# Mutating a nanobody against an RNA 2',3'-cyclic phosphodiesterase

The target is RNA 2',3'-cyclic phosphodiesterase from Algiphilus sp.: MRRPLRAAQSSAAGHDERLFFALWPDAPLRDALCRYQRHPDAGGRPIANCQLHLTLAFAGRVSPAQGQGLRDAAATVTESRFFLSLDWLDHFRATRVQWLGPRRPPDALLRLAAVLRGHCRAAGIAQPEANFQPHVTLQRQIRRPLRGAVAPALGWWVDHFVLVESGAQGRAGDYRVVSRWPLR

The starting nanobody, numbered sequentially along its chain: QVQLQESGGGLVQAGGSLRLSCAASGTISSFDGYGWYRQAPGKEREFVATIDSDGDTDYADSVKGRFTISRDNAKNTVYLQMNSLKPEDTAVYYCAVEKFYGGSGSGISTYWGQGTQVTVSS

Predicted complex (target, then binder):
């Protein structure tokens, strides 16, 4: 039985959160992404399966008021559903990150990210001015960066987005989906 | 947010040396990766050298043993020492820096300089 795609809950009262907006793959898609982590081999350390995602907008440490503002703003999003083809391996050279992403990002993905970054700015959270490069990180500390088309491409029907909390200090990389919203 | 100021380019004879500098300023004062890239006319931009926050370096095969990347964290500046220059090193050289804004590479911003011309005459 499929879980409802409605917003779950507001933030916990009285403490700061570390938040980002993302596309969050379901279990079958995570398993498929795991195969791309192992092949072709970039010589790095794989990202844990439970951490695979595509970041839309990063908020960082936010106050409870900012966190609620982000949730309220996210509930107003009316962007459409879209198909995302993960068809391109590439890397960030200086930080040694291997990733999978769309060679040509769909306009709907770029608009969704831009809307969410705008909401972050409206909540008082600075956003980078650099171009948005949508990607799913596969490996870090790579020794053999890889670039090129993948076949078959991995398809992703995107029908919702999430707000994710980064875990407590000392448990880096513990991500928890705290809210989700449907796309139209 | 980030401004990159490149300097040190120019005209040099084959066999000579140049030192490129790239000073970063703005609201982000530390980065997770630094790199030099180059683009010759009619060619794609290509990797030259990188240095990460741990000090690990990497070089294109065509420049190994001749070029050295280094950084000065106190000045927030990255350097490219270019020795034994050849005419095929002629290109516009670009500084680029990368910053994580999330753990595990979940968000990365890349910032580019405007480029500095290096011309190696035979």

All structures and binding changes here are computed predictions, not lab measurements.

1. Changing the binder's Phe100 to His and Gly102 to Met brings a large loss in predicted affinity against the starting design, our first incumbent. Both sit in CDR3, where Phe100 rests against target Thr95, Val97 and Arg140, and Gly102 grazes target Phe58. The candidate cannot be placed reliably, and either the more polar ring or the added bulk could be responsible.

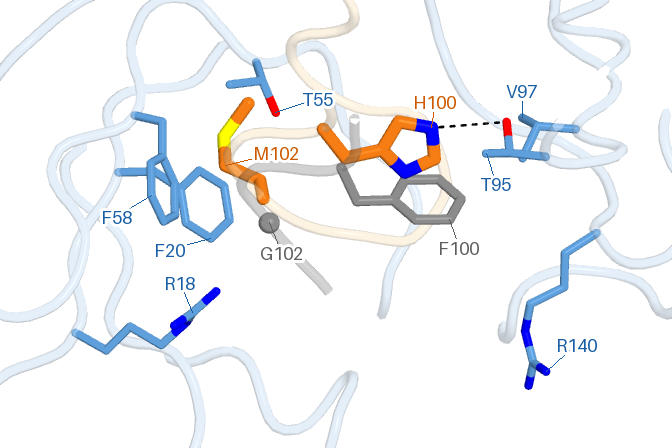
Phe100 to His and Gly102 to Met near target Phe58, Thr95, Val97 and Arg140, with old side chains gray, new ones orange and target residues blue. Dashes in these pictures mark polar contacts in a single prediction; only those that persist from model to model count as bonds in the text.

2. With Ser109 to Gln, the modelled association seems to deteriorate sharply. This CDR3 serine only brushes target Pro128 and Ala130, yet the candidate has no dependable binding arrangement. Such light contacts do little to explain the drop.

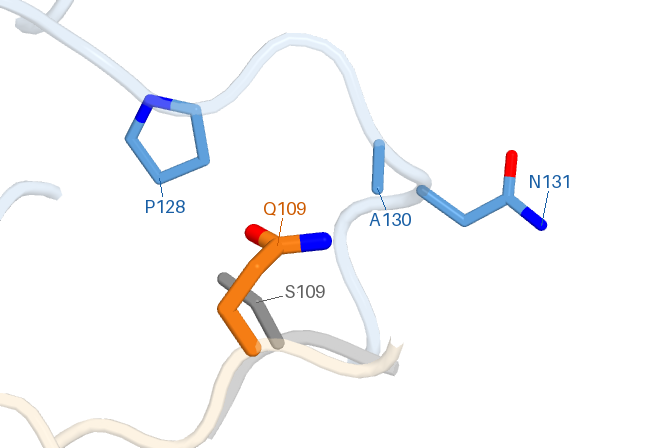
Ser109 to Gln beside target Pro128, Ala130 and Asn131.

3. Once Gly33 is changed to Ala, the binder is expected to grip far more loosely than the incumbent. Gly33, in CDR1, lies just within reach of target Ala94 and Thr95. One extra methyl group leaves the complex uncertain, suggesting that space is tight or that the backbone needs glycine's freedom.

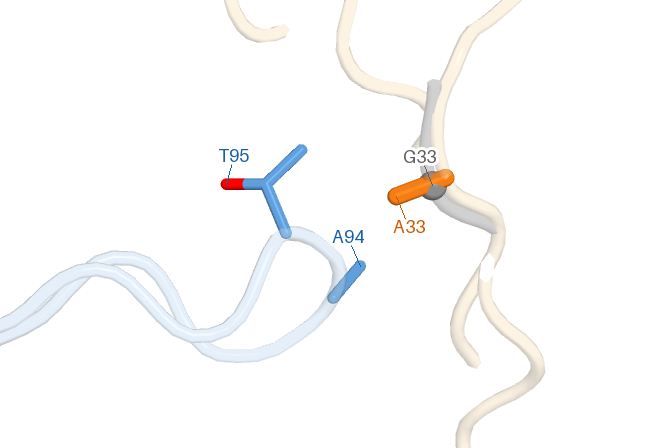
Gly33 to Ala, overlaid on the earlier pose, near target Ala94 and Thr95.

4. Gly102 to Thr with Gly103 to Leu, assessed against the target, gives a large predicted loss in affinity. In the incumbent, Gly102 skims target Phe58 and the Gly103 backbone hydrogen-bonds to target Tyr175. No convincing complex emerges. Branched side chains may crowd or reshape this stretch of CDR3, though neither mutation is tested alone.

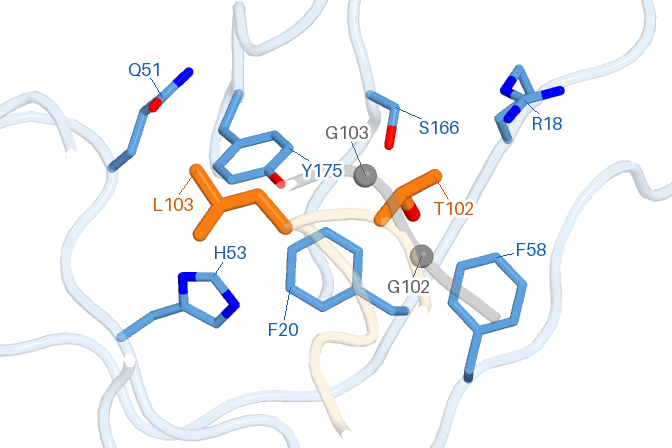
Gly102 to Thr and Gly103 to Leu, overlaid on the earlier pose, near target His53, Phe58 and Tyr175.

5. Ser104 to Tyr leaves predicted affinity about level. The CDR3 serine makes only glancing contacts, including with target Ile47, Gln51 and Arg140. Tyrosine lies against target Arg140, Ala172 and Gly173, while binder Ile108 loses its contact with target Val97. There is evidently room for a ring, but the changes may cancel out, and the incumbent stays.

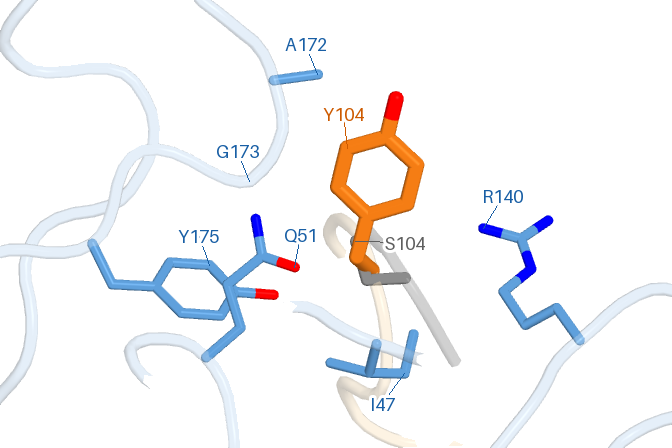
Ser104 to Tyr near target Arg140, Ala172, Gly173 and Tyr175.

6. With Asp58 to Asn and Phe100 to Leu, the predicted association seems to hold. In CDR2, Asn58 gives up the salt bridge to target Arg93. Leu100 still meets target Thr95 but no longer Val97 or Arg140, and binder Ser104 gains a hydrogen bond to target Tyr175. Neither the bridge nor the aromatic ring appears essential, but the pair is not kept.

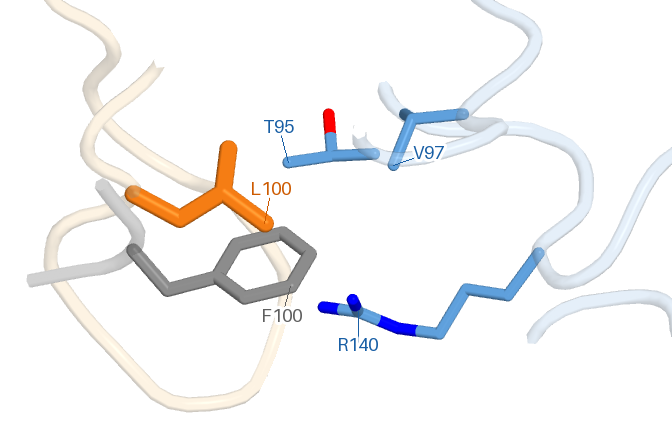
Phe100 to Leu beside target Thr95, Val97 and Arg140.

7. Once Asp52 becomes Ser, the binder is predicted to grip more tightly than the incumbent, which it replaces. This CDR2 position trades a salt bridge with target Arg96 for a faint touch on Ala94, and binder Gln1 loses contacts with target Gln127 and Pro128. Those losses do not explain a gain. Perhaps a smaller, neutral residue fits better, especially with binder Asp56 already pairing with the same arginine.

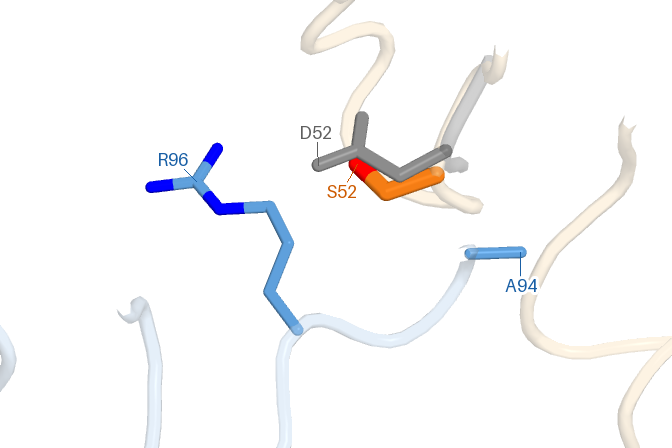
Asp52 to Ser near target Ala94 and Arg96.

8. Asp56 to Ser with Gly107 to Ala yields a computed gain in affinity, and both join Ser52 in the new incumbent. In CDR2, Ser56 hydrogen-bonds to target Arg96 in place of the salt bridge. In CDR3, Ala107 settles against target Thr55, which glycine scarcely reached. Binder Ser52 now hydrogen-bonds to the target's Ala94 backbone, and binder Gln1 regains its contacts. The fit looks closer, but the credit cannot be divided.

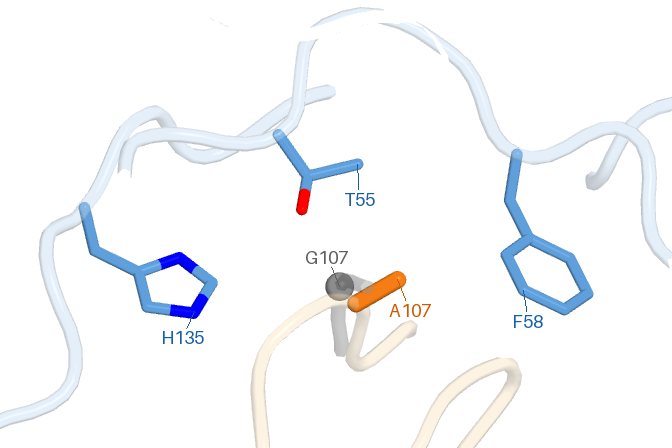
Gly107 to Ala near target Thr55, Phe58 and His135.

9. Asp32 to Met produces a steep fall in predicted affinity. The CDR1 aspartate lightly touches target Ala94 and Thr95, whereas methionine finds no lasting partner. Binder Ser109 gains contact with target Pro128, but binder Gln1 and Gly105 lose hydrogen bonds to target Glu129 and His135, respectively. These scattered changes suggest that Asp32 helps position the binder's loops.

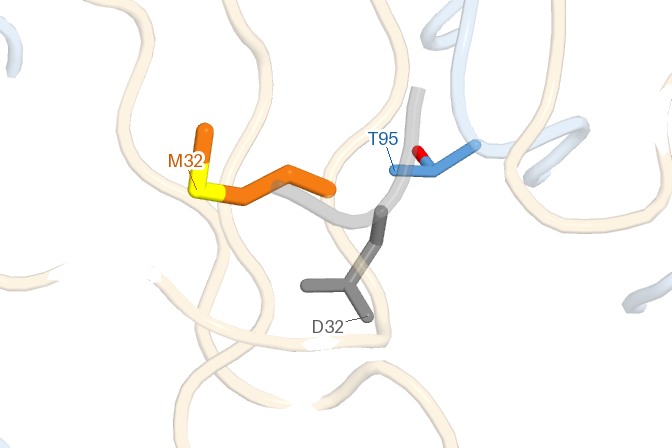
Asp32 to Met beside target Thr95.

10. With Ser104 to Glu, the modelled association seems to improve, and this candidate becomes the incumbent. Where serine merely brushed the surface, glutamate forms salt bridges with target Arg45 and Arg140. Binder Phe100 also picks up contact with Arg140. Since tyrosine brought no benefit here, the gain probably comes from a negative charge that can reach the arginines.

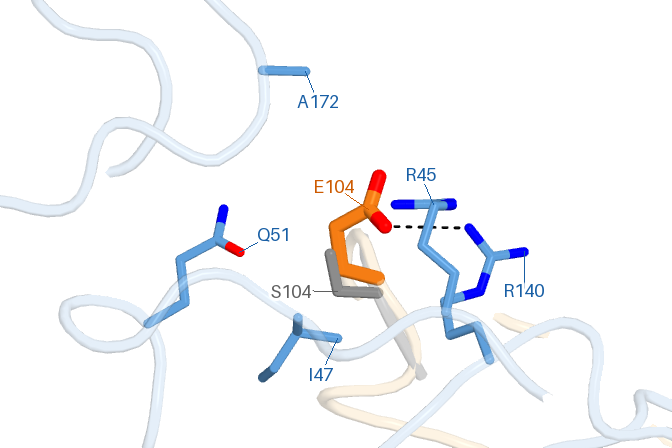
Ser104 to Glu near target Arg45, Ile47, Gln51 and Arg140.

11. Once Lys99 and Phe100 both become Arg, the binder is expected to grip much more loosely than the incumbent. Lys99 has no stable target partner, while Phe100 lies against target Thr95, Val97 and Arg140. The candidate's placement is uncertain. Extra positive charge near Arg140 is a plausible cause, though Arg99 may contribute.

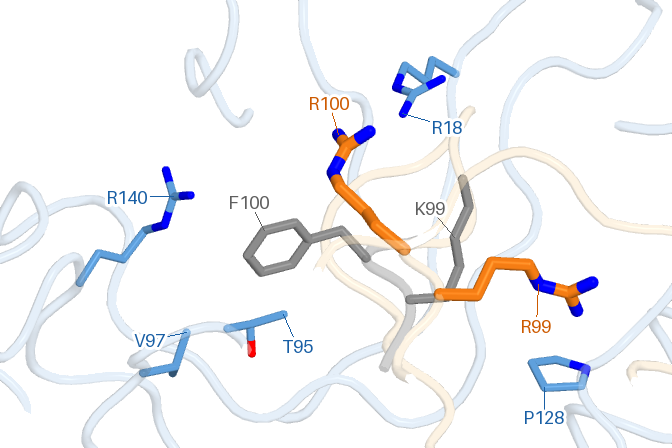
Lys99 to Arg and Phe100 to Arg, overlaid on the earlier pose, near target Thr95, Val97 and Arg140.

12. Glu98 to Gln registers a large loss in computed affinity. This CDR3 glutamate nestles against target Phe92, Ala94 and Thr95, hydrogen-bonding to the backbone of Arg93 through Thr95 and to the Thr95 side chain. Glutamine is nearly the same shape, yet gives no reliable complex. The target loop probably needs the charged carboxylate as an acceptor, and an amide swaps one accepting oxygen for a donor.

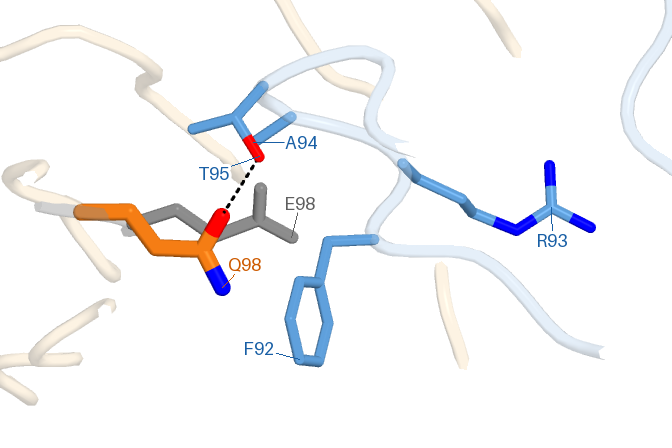
Glu98 to Gln beside target Phe92, Arg93, Ala94 and Thr95.

13. Ser53 to Gly with Phe100 to Arg lowers predicted affinity greatly. Position 53, in CDR2, has no consistent target contact either way. Arg100 replaces phenylalanine's packing with a positive charge close to target Arg140. Binder Glu104, Gly105 and Ala107 gain contacts, while hydrogen bonds from binder Glu98, Gly103 and Gly105 to target Arg93, Tyr175 and His135, respectively, disappear. Repulsion would fit both Arg100 candidates, although neither isolates it.

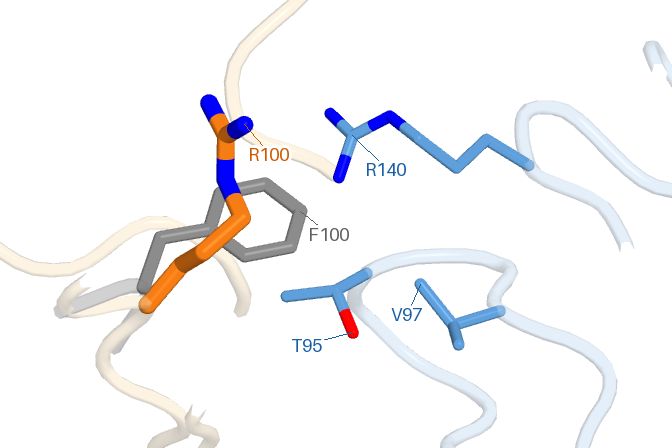
Phe100 to Arg near target Thr95, Val97 and Arg140.

14. With Gly33 to Arg and Ile51 to Leu, the predicted association seems to weaken drastically. Both original residues graze target Ala94, Ile51 doing so from CDR2, and the candidate finds no trustworthy fit. Given the result with alanine at 33, a long arginine there is the likelier culprit, but Leu51 is untested alone.

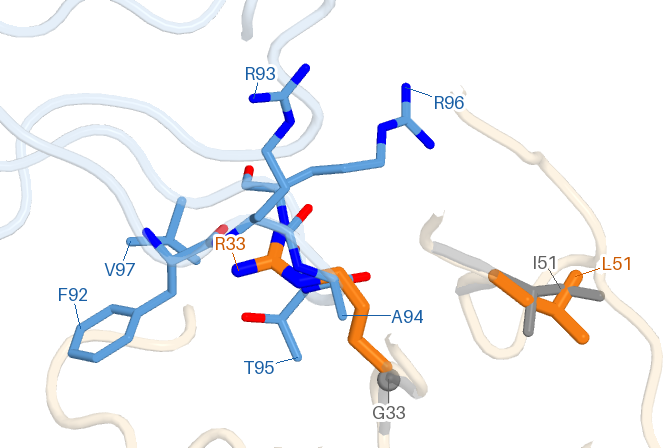
Gly33 to Arg and Ile51 to Leu, overlaid on the earlier pose, along target Phe92 through Val97.

15. Once Asp32 becomes Ile and Ser52 becomes Val, the modelled grip is far looser than the incumbent's. Two small polar residues beside target Ala94 turn hydrophobic, and valine lacks a hydroxyl for hydrogen bonding to that residue's backbone. The resulting structure is too uncertain to show which mutation matters more.

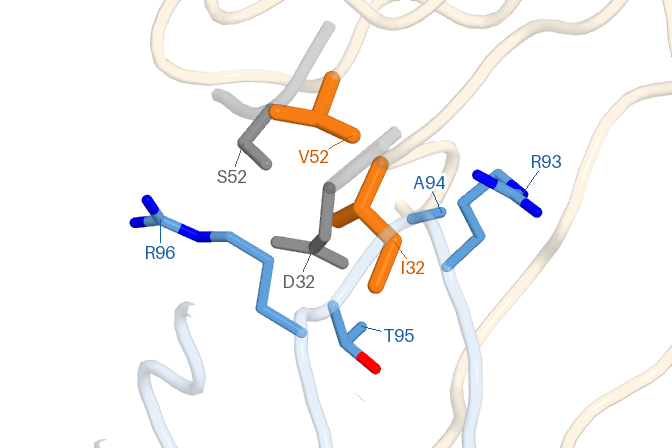
Asp32 to Ile and Ser52 to Val near target Arg93 through Arg96.

16. Ser52 to Leu comes out with a large loss in predicted affinity. Serine hydrogen-bonds to the target's Ala94 backbone, while the leucine candidate has no credible docked position. Taken with aspartate and valine, this suggests that position 52 prefers a small, neutral, polar side chain.

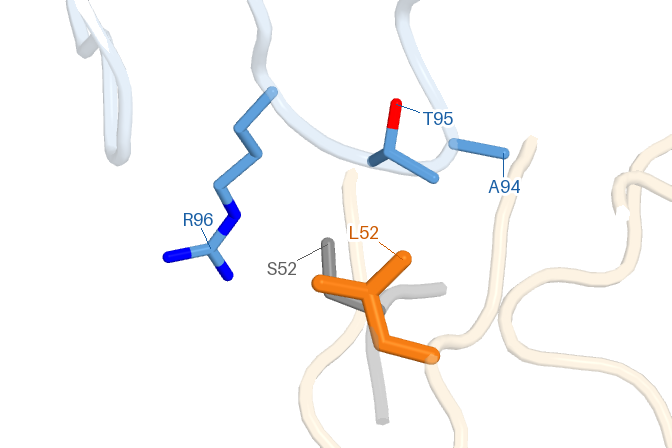
Ser52 to Leu near target Ala94, Thr95 and Arg96.

17. Glu98 to Val with Tyr111 to Leu causes a major drop in predicted affinity. Valine cannot make glutamate's hydrogen bonds to the target's Arg93 to Thr95 loop, and leucine replaces the CDR3 ring that rests on target Ala130. The binding geometry is unresolved. Losing the carboxylate could be enough, as Gln98 suggests, so Leu111 cannot be judged.

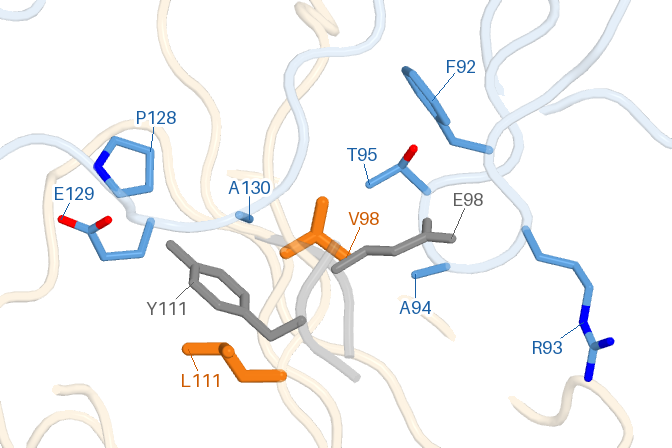
Glu98 to Val and Tyr111 to Leu near target Phe92 through Thr95, and Ala130.

The best design is candidate 10, carrying Asp52 to Ser, Asp56 to Ser, Ser104 to Glu and Gly107 to Ala. It is predicted to bind far better than the starting nanobody, with a confidently modelled interface.

Its sequence is: QVQLQESGGGLVQAGGSLRLSCAASGTISSFDGYGWYRQAPGKEREFVATISSDGSTDYADSVKGRFTISRDNAKNTVYLQMNSLKPEDTAVYYCAVEKFYGGEGSAISTYWGQGTQVTVSS

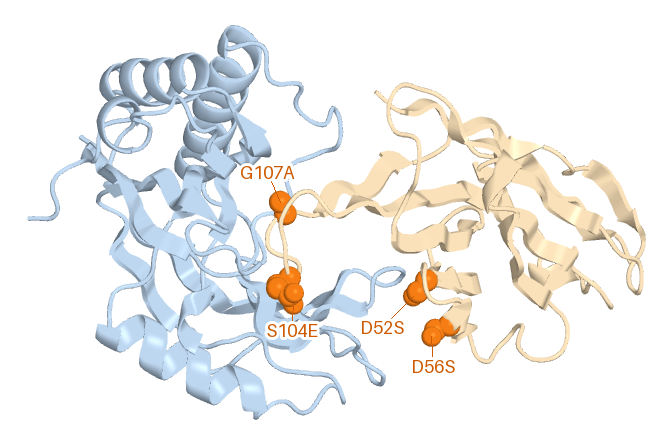
The final complex, with the target pale blue, the binder pale orange and side chains that differ from the start shown as orange spheres.

So what does this target want? Along its Phe92 to Arg96 stretch, the predictions favor a carboxylate at binder position 98 and a small polar residue at 52. Serine at 56 suffices for target Arg96, and binder Asp58 pairs with target Arg93 but may be dispensable.

Elsewhere in CDR3, they favor glutamate at 104, facing target Arg45 and Arg140, and a hydrophobic residue at 100. Small residues from 105 to 107 lie close against the target, with binder Ala107 ending up on target Phe58. Binder Tyr101 and Ile108 add packing, though neither was varied.

The predictions argue against positive charge near target Arg140, hydrophobic replacements at binder positions 32 and 52, and enlarging binder Gly33 or Ser109. Binder Gly102 and Gly103 also look safer left alone, though they were changed only in paired mutations.